# Tuning a minibinder against the Rubisco small chain

The starting design is a 72-residue minibinder that sits with its second strand along the target, a bacterial ribulose bisphosphate carboxylase (Rubisco) small chain. All structures and binding effects here are computed rather than measured, and may be mistaken.

Target sequence: MELRTVQQGTFAFLPPLTDEQIRDQLQWILDQGYVVSVEYTDDPSPRNLFWRMWGLPMFDVKDAAAVWLEFEACRKAFPDQYIKINGYDPIRQGQAVSFVAHWPDAGR

Starting design: GPVRVFQIVIDAPPEELDRVFERSKEFVRRKGLEKRVLLIPRPAPAAIWVFFLGTATEAREVKRLLKEFLSQ

Folding the sequences together gives this model.
């Protein structure tokens, strides 16, 4: 059994993921054929629909390393903000998975 | 030309946003563009963000066709 079950929405009731767990989640998302985006905000409320997009959605990416580089660049630019990674199902045109990959104040 | 990701913004009043989003999904389905288009509704300011993977010529054509489809 894989430990990479799909997580959606906030991870408020889960411990923060390690970098290795994040990379594993990225690869799983890509293996589903989802389009990946990286977003950030200083307000992680579930009602906040205004997360800012880091760069552009990543179409046709096969290797989690490419997504990791974008995530890491975002984390370096906005270390004091929350960063989430989204996987969009292009067939259904909807968000299939979302998880918070970075918490500010090292309180992952 | 080179393949890139283009962003097209559809401005819509908040009361029209759900309708425009559903129409835009229909456009994507009818044109077989599911693998090249991502639609993200945004609430403030109310808009649909359209991300398109293709050439500049294709992006201009998709924008034109989408505008025409939404005007019907």

On that strand, binder Val37 and Leu39 form backbone hydrogen bonds to target Gln93, while binder Leu38 nestles among target Val35, Pro57, Phe59 and Tyr88. Binder Arg42 makes a salt bridge with target Glu39, and the loop after it meets target Leu49 and Phe50. From the third strand, binder Phe51 and Leu53 lean on the target loop carrying Phe59.

Each candidate makes substitutions in the best binder so far, called the parent, and is compared with it.

## 1. Val37→Ala

True or false: is Val37→Ala predicted to favor binding?

False; modelled binding is about the same, and the parent stays. Alanine keeps the backbone hydrogen bond to target Gln93, suggesting that valine's extra methyl groups contribute little.

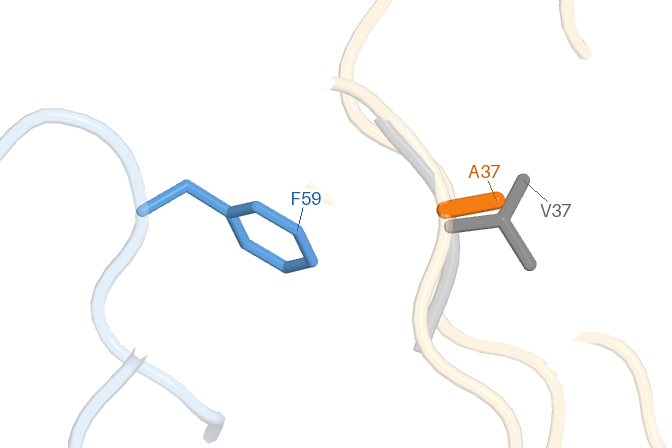
Val37→Ala near target Phe59, with the old side chain in gray, the new one in orange and target residues in blue. These views use one predicted model apiece and draw its polar contacts as dashes; the text counts only contacts that most of the models share.

## 2. Val37→Glu

Is predicted binding increased, decreased or unchanged by Val37→Glu?

Decreased, so valine remains. This candidate has no reliable pose from which to read contacts. Since alanine is tolerated, the trouble may be glutamate's charge or length on a strand lying close to the target.

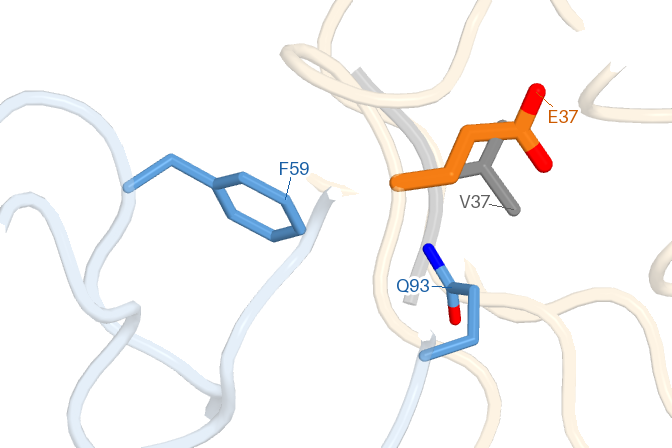
Val37→Glu laid onto the parent's pose, with target Phe59 and Gln93.

## 3. Leu38→Phe

Put plainly, does Leu38→Phe help or harm modelled binding?

It harms it, and leucine stays. Leucine fits among target Val35, Pro57, Phe59 and Tyr88, whereas the candidate cannot be placed with confidence. Both side chains are hydrophobic, so the larger, rigid ring probably has an unsuitable shape for this pocket.

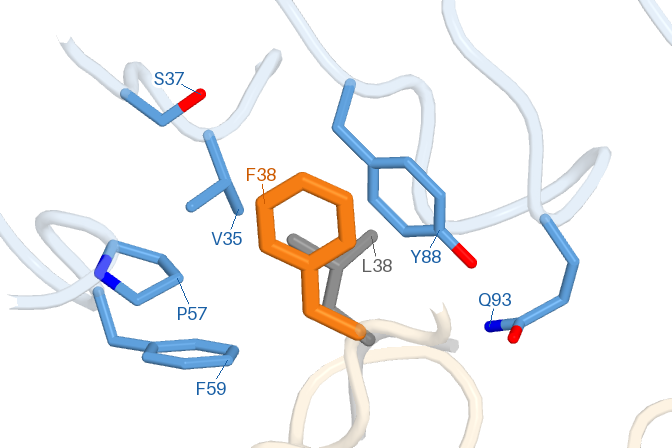
Leu38→Phe among target Val35, Pro57, Phe59 and Tyr88.

## 4. Glu34→Leu and Glu68→Ala

Which label fits the predicted effect of Glu34→Leu with Glu68→Ala: beneficial, detrimental or neutral?

Beneficial, and this candidate becomes the parent. Binder loop position 34 rests against target Ile91 before and after, and leucine plausibly suits that nonpolar neighbor better than glutamate. Position 68, on the binder's second helix, has no lasting target contact either way. The pose also shifts, and neither substitution can be credited alone.

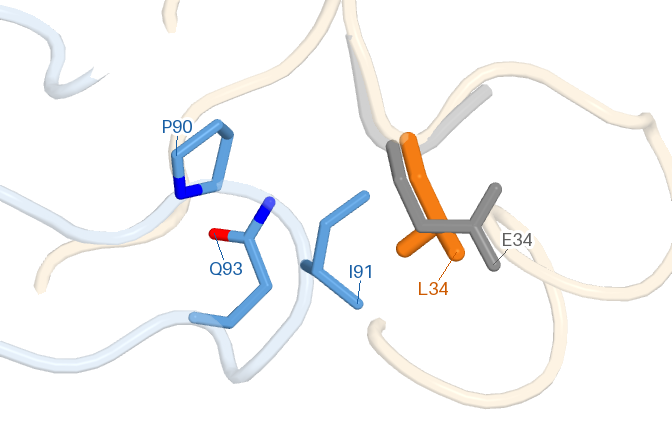
Glu34→Leu beside target Pro90, Ile91 and Gln93.

## 5. Phe51→Trp

Is it true that Phe51→Trp would favor binding in the model?

No; it is predicted to disfavor binding and is dropped. Both rings touch target Met53, Leu56, Pro57 and Phe59, so the contacts do not explain the loss. Tryptophan may be too bulky to lie comfortably there.

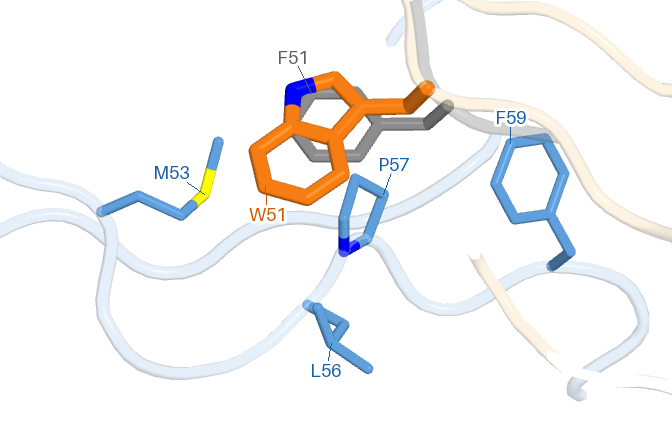
Phe51→Trp against target Met53, Leu56, Pro57 and Phe59.

## 6. Pro45→Tyr

Does Pro45→Tyr leave computed binding increased, decreased or unchanged?

Essentially unchanged, so the parent stands. This loop proline has no steady partner, while tyrosine reaches target Phe50. Binder Ala44 also gains contact with target Leu49, but binder Arg42 and Pro43 let go of target Phe50. The gains and losses may cancel.

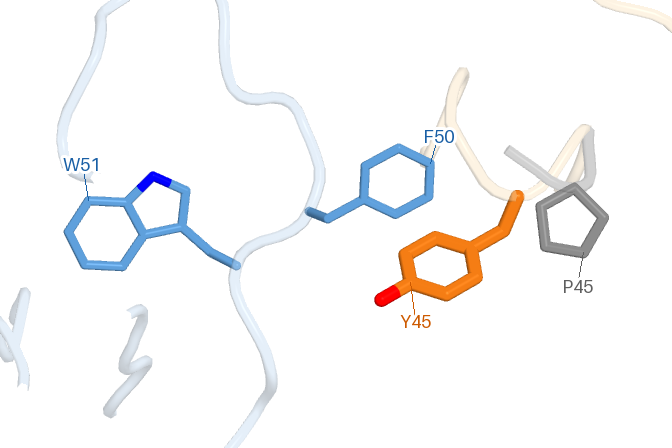
Pro45→Tyr with target Phe50 and Trp51.

## 7. Lys35→Tyr and Pro43→Leu

Are Lys35→Tyr and Pro43→Leu together expected to help or harm binding?

To harm it greatly; neither is kept. In the parent, these loop residues touch target Ile91 and Phe50, respectively. The candidate lacks a trustworthy pose, and the damage cannot be assigned to either substitution.

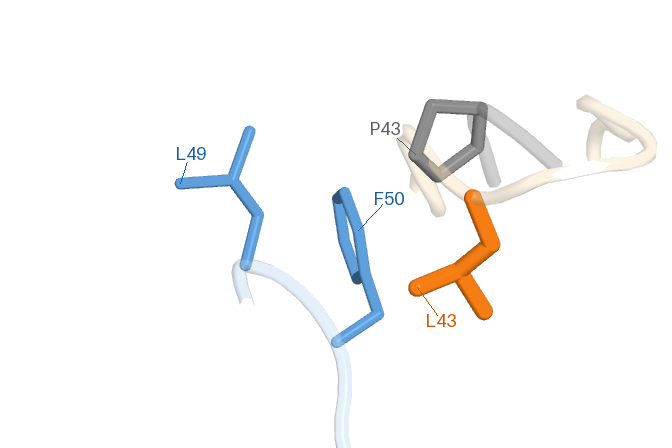
Pro43→Leu laid onto the parent's pose, near target Leu49 and Phe50.

## 8. Pro43→Trp

Is Pro43→Trp beneficial, detrimental or neutral for predicted binding?

Detrimental, and proline stays. Tryptophan meets target Phe50 as proline does, gaining no new partner for its size. Proline restricts the backbone, so replacing it may cost the loop a useful shape.

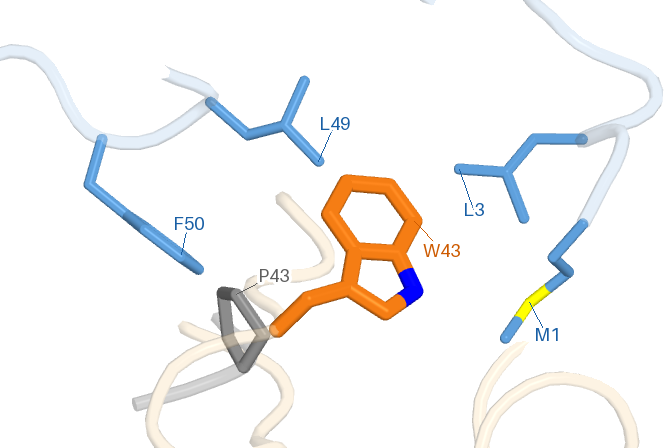
Pro43→Trp with target Met1, Leu3, Leu49 and Phe50.

## 9. Ala44→Gly

True or false: is Ala44→Gly expected to favor binding?

True, and glycine is carried forward. Alanine makes no consistent target contact, and glycine only grazes target Phe50. So faint a touch explains little; glycine's small size and backbone freedom may let the loop settle more easily.

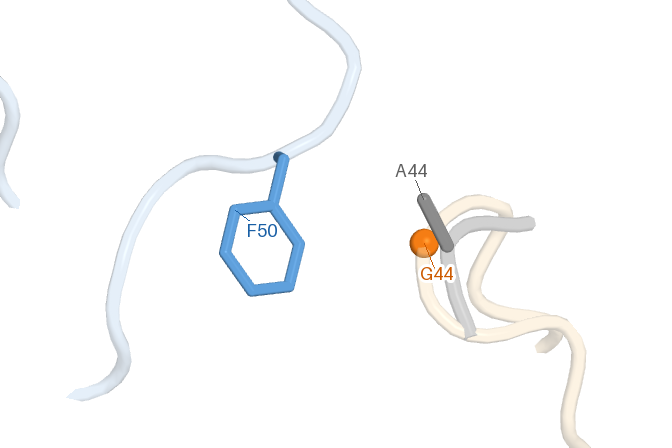
Ala44→Gly near target Phe50.

## 10. Gly44→Leu

With Gly44→Leu, does predicted binding rise, fall or hold steady?

It falls, so glycine remains. The light touch on target Phe50 disappears, and leucine finds no stable partner. With glycine outperforming both alanine and leucine, this loop position seems to prefer having no side chain.

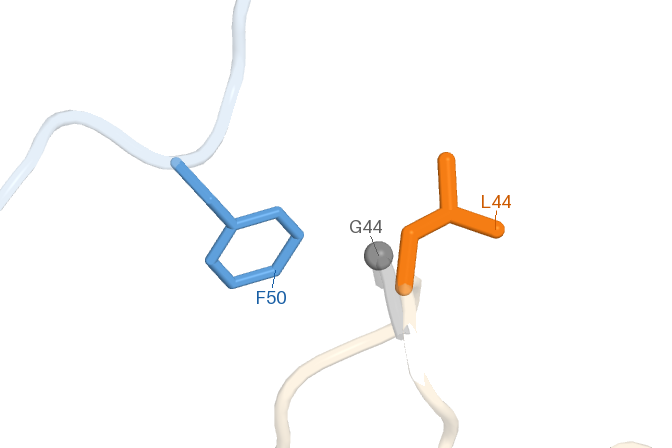
Gly44→Leu near target Phe50.

## 11. Arg36→Asp and Leu38→Phe

Does pairing Arg36→Asp with Leu38→Phe help or harm computed binding?

It harms it severely, and the pair is discarded. The parent's Arg36 brushes target Phe59 and its Leu38 occupies the hydrophobic pocket, but the candidate's placement is uncertain. Phenylalanine is already unfavorable alone in candidate 3 and probably contributes; the charge reversal's share is unknown.

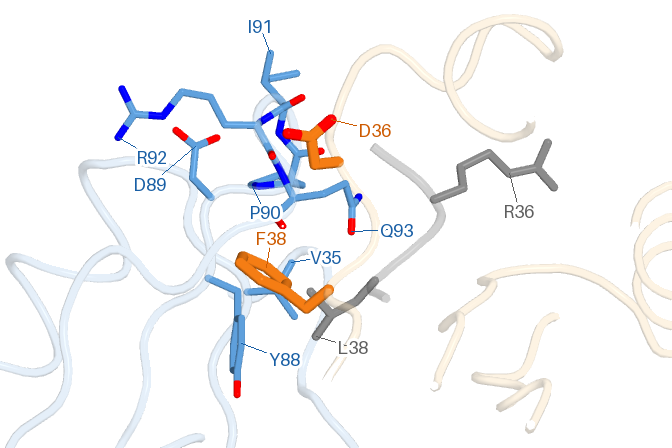
Arg36→Asp and Leu38→Phe laid onto the parent's pose, with target Val35 and Tyr88 through Gln93.

## 12. Phe21→Leu and Val37→Asn

Would the model label Phe21→Leu with Val37→Asn beneficial, detrimental or neutral?

Strongly detrimental, so the parent stays. Binder Phe21, on the first helix, lightly touches target Gln93, the hydrogen-bond partner of binder Val37. No dependable pose emerges once both change. Asparagine might share glutamate's drawback as a polar residue at 37, or losing the ring might loosen the binder's fold.

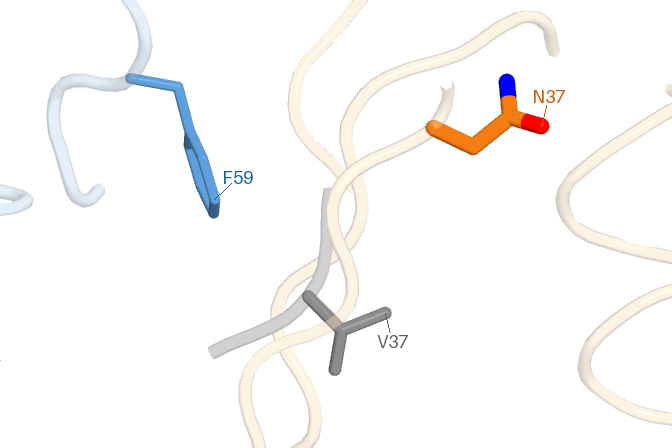
Val37→Asn laid onto the parent's pose, near target Phe59.

## 13. Leu34→Glu and Lys35→Asp

Is it true that Leu34→Glu with Lys35→Asp favors predicted binding?

No; the pair strongly disfavors it and is dropped. Both parent residues lie against target Ile91. Afterwards, glutamate only skims target Pro90, Ile91 and Gln93, and aspartate hardly reaches that isoleucine. Leucine and lysine's long hydrocarbon stem likely suit this nonpolar patch better than adjacent acids, which prefer water.

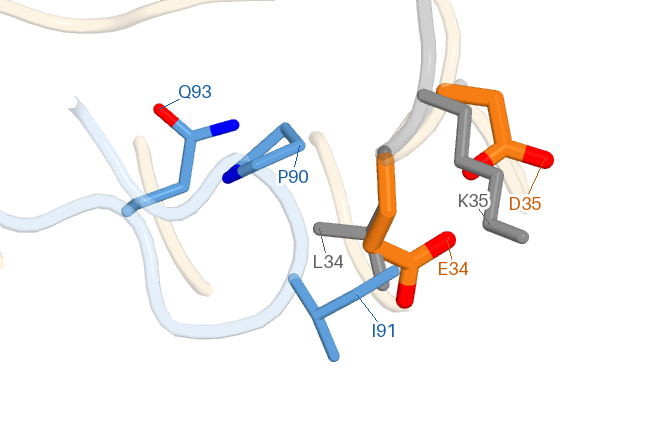
Leu34→Glu and Lys35→Asp beside target Pro90, Ile91 and Gln93.

## 14. Phe21→Asn and Pro43→Tyr

Is modelled binding increased, decreased or unchanged by Phe21→Asn with Pro43→Tyr?

Sharply decreased; neither is retained. Asparagine loses phenylalanine's faint contact with target Gln93, while tyrosine touches target Leu49, as proline does in this parent. That small difference hardly explains so large a drop. Disturbed helix packing or loop shape within the binder is possible.

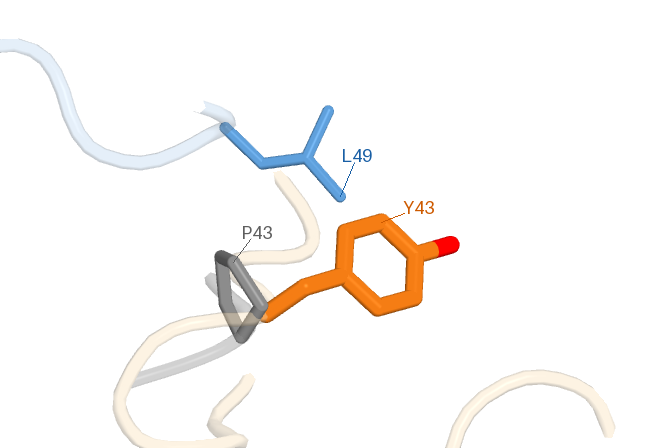
Pro43→Tyr beside target Leu49.

## 15. Lys35→Tyr and Gly44→Leu

Do Lys35→Tyr and Gly44→Leu help or harm predicted binding?

They harm it badly, and the parent stands. Its Lys35 leans on target Ile91 and its Gly44 grazes target Phe50, whereas the candidate finds no convincing pose. Leucine at 44 is unfavorable alone. Tyrosine at 35 is suspect after candidate 7, but neither pairing isolates it.

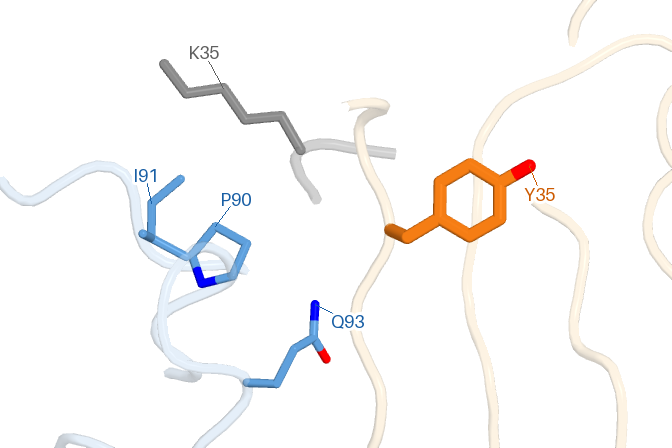
Lys35→Tyr laid onto the parent's pose, with target Pro90, Ile91 and Gln93.

## 16. Phe51→Asn

Which describes the computed effect of Phe51→Asn: beneficial, detrimental or neutral?

Neutral, so phenylalanine stays. Asparagine keeps contact with target Pro57 and Phe59 but gives up target Met53 and Leu56. Binder Gln7 now reaches that leucine, perhaps compensating. Position 51 appears to tolerate a smaller residue better than a larger one.

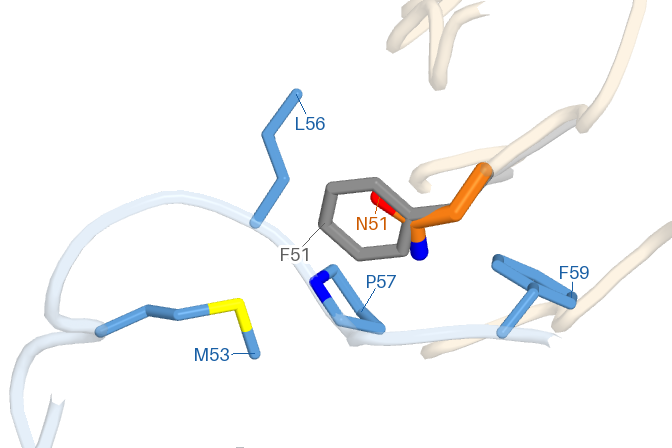
Phe51→Asn with target Met53, Leu56, Pro57 and Phe59.

## 17. Leu53→Asn

True or false: would Leu53→Asn favor modelled binding?

True, and this candidate becomes the parent. Asparagine preserves leucine's contact with target Phe59 and adds a hydrogen bond to target Asp60, whose carboxylate is a natural partner for an amide. Binder Leu38 loses touch with target Phe59, but the new bond plausibly outweighs that.

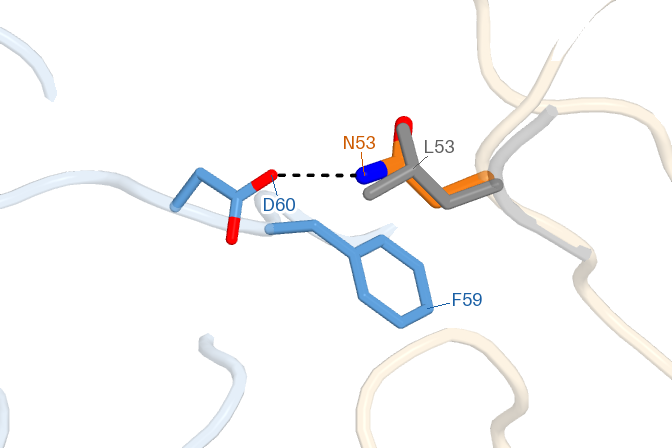
Leu53→Asn beside target Phe59 and Asp60.

## 18. Leu39→Val and Pro45→Tyr

Is predicted binding increased, decreased or unchanged by Leu39→Val with Pro45→Tyr?

Increased, and both are kept. Valine retains the backbone hydrogen bond to target Gln93 without leucine's packing against it. Where proline has no steady contact, tyrosine lies on target Phe50 and hydrogen-bonds to the backbone of target Phe50 and Trp51.

Elsewhere, binder Leu34 trades its contact with target Ile91 for a backbone hydrogen bond to target Gln93. Binder Leu38 gains target Phe59 and Pro90, while binder Arg42 and Pro43 release target Phe50. Tyrosine alone is neutral in an earlier parent, so the gain could reflect valine, the combination or the substitutions adopted since.

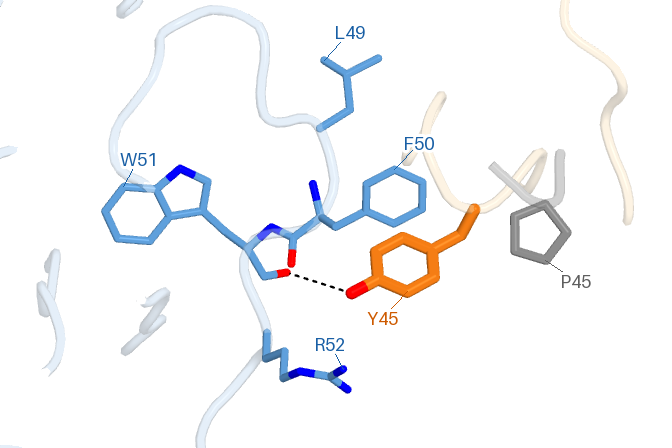
Pro45→Tyr with target Leu49, Phe50, Trp51 and Arg52.

## Which design comes out best?

Candidate 18 does, with a confidently modelled interface and far better predicted binding than the start. It carries Glu34→Leu, Leu39→Val, Ala44→Gly, Pro45→Tyr, Leu53→Asn and Glu68→Ala.

Final design: GPVRVFQIVIDAPPEELDRVFERSKEFVRRKGLLKRVLVIPRPGYAAIWVFFNGTATEAREVKRLLKAFLSQ

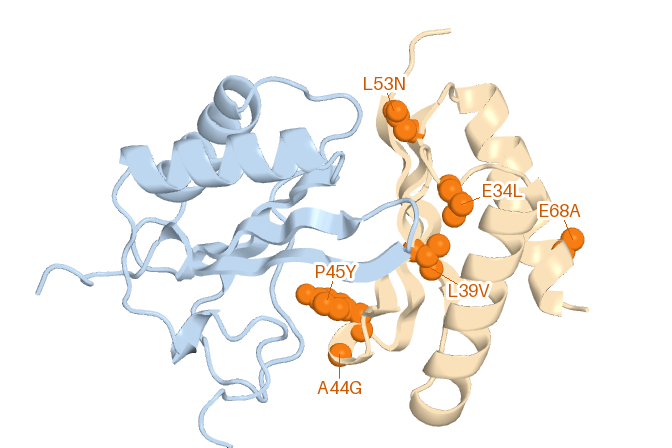
The final complex, with the target in pale blue, the binder in pale orange and side chains that differ from the start as orange spheres.

## What does this target want from a binder?

The predictions favor backbone hydrogen bonds from binder positions 34, 37 and 39 to target Gln93, with a small nonpolar residue at 37 and leucine at 38 in the hydrophobic pocket. Unvaried binder residues support this arrangement: Val5 against target Leu56 and Phe59, Lys25 against target Gln93, Ile40 against target Tyr88, and Arg42 paired with target Glu39.

Around that center, they favor asparagine at binder position 53, facing target Asp60, and proline and glycine at 43 and 44, near target Phe50. Leucine at 34, valine at 39 and tyrosine at 45 belong to the best design, though their gains come only in paired substitutions. Position 51 accepts phenylalanine or asparagine.

The predictions argue against glutamate at binder position 37 and paired acids at 34 and 35, beside target Ile91. They also disfavor added bulk in several places, even next to hydrophobic target surface: phenylalanine at 38, tryptophan at 43 or 51, and leucine at 44.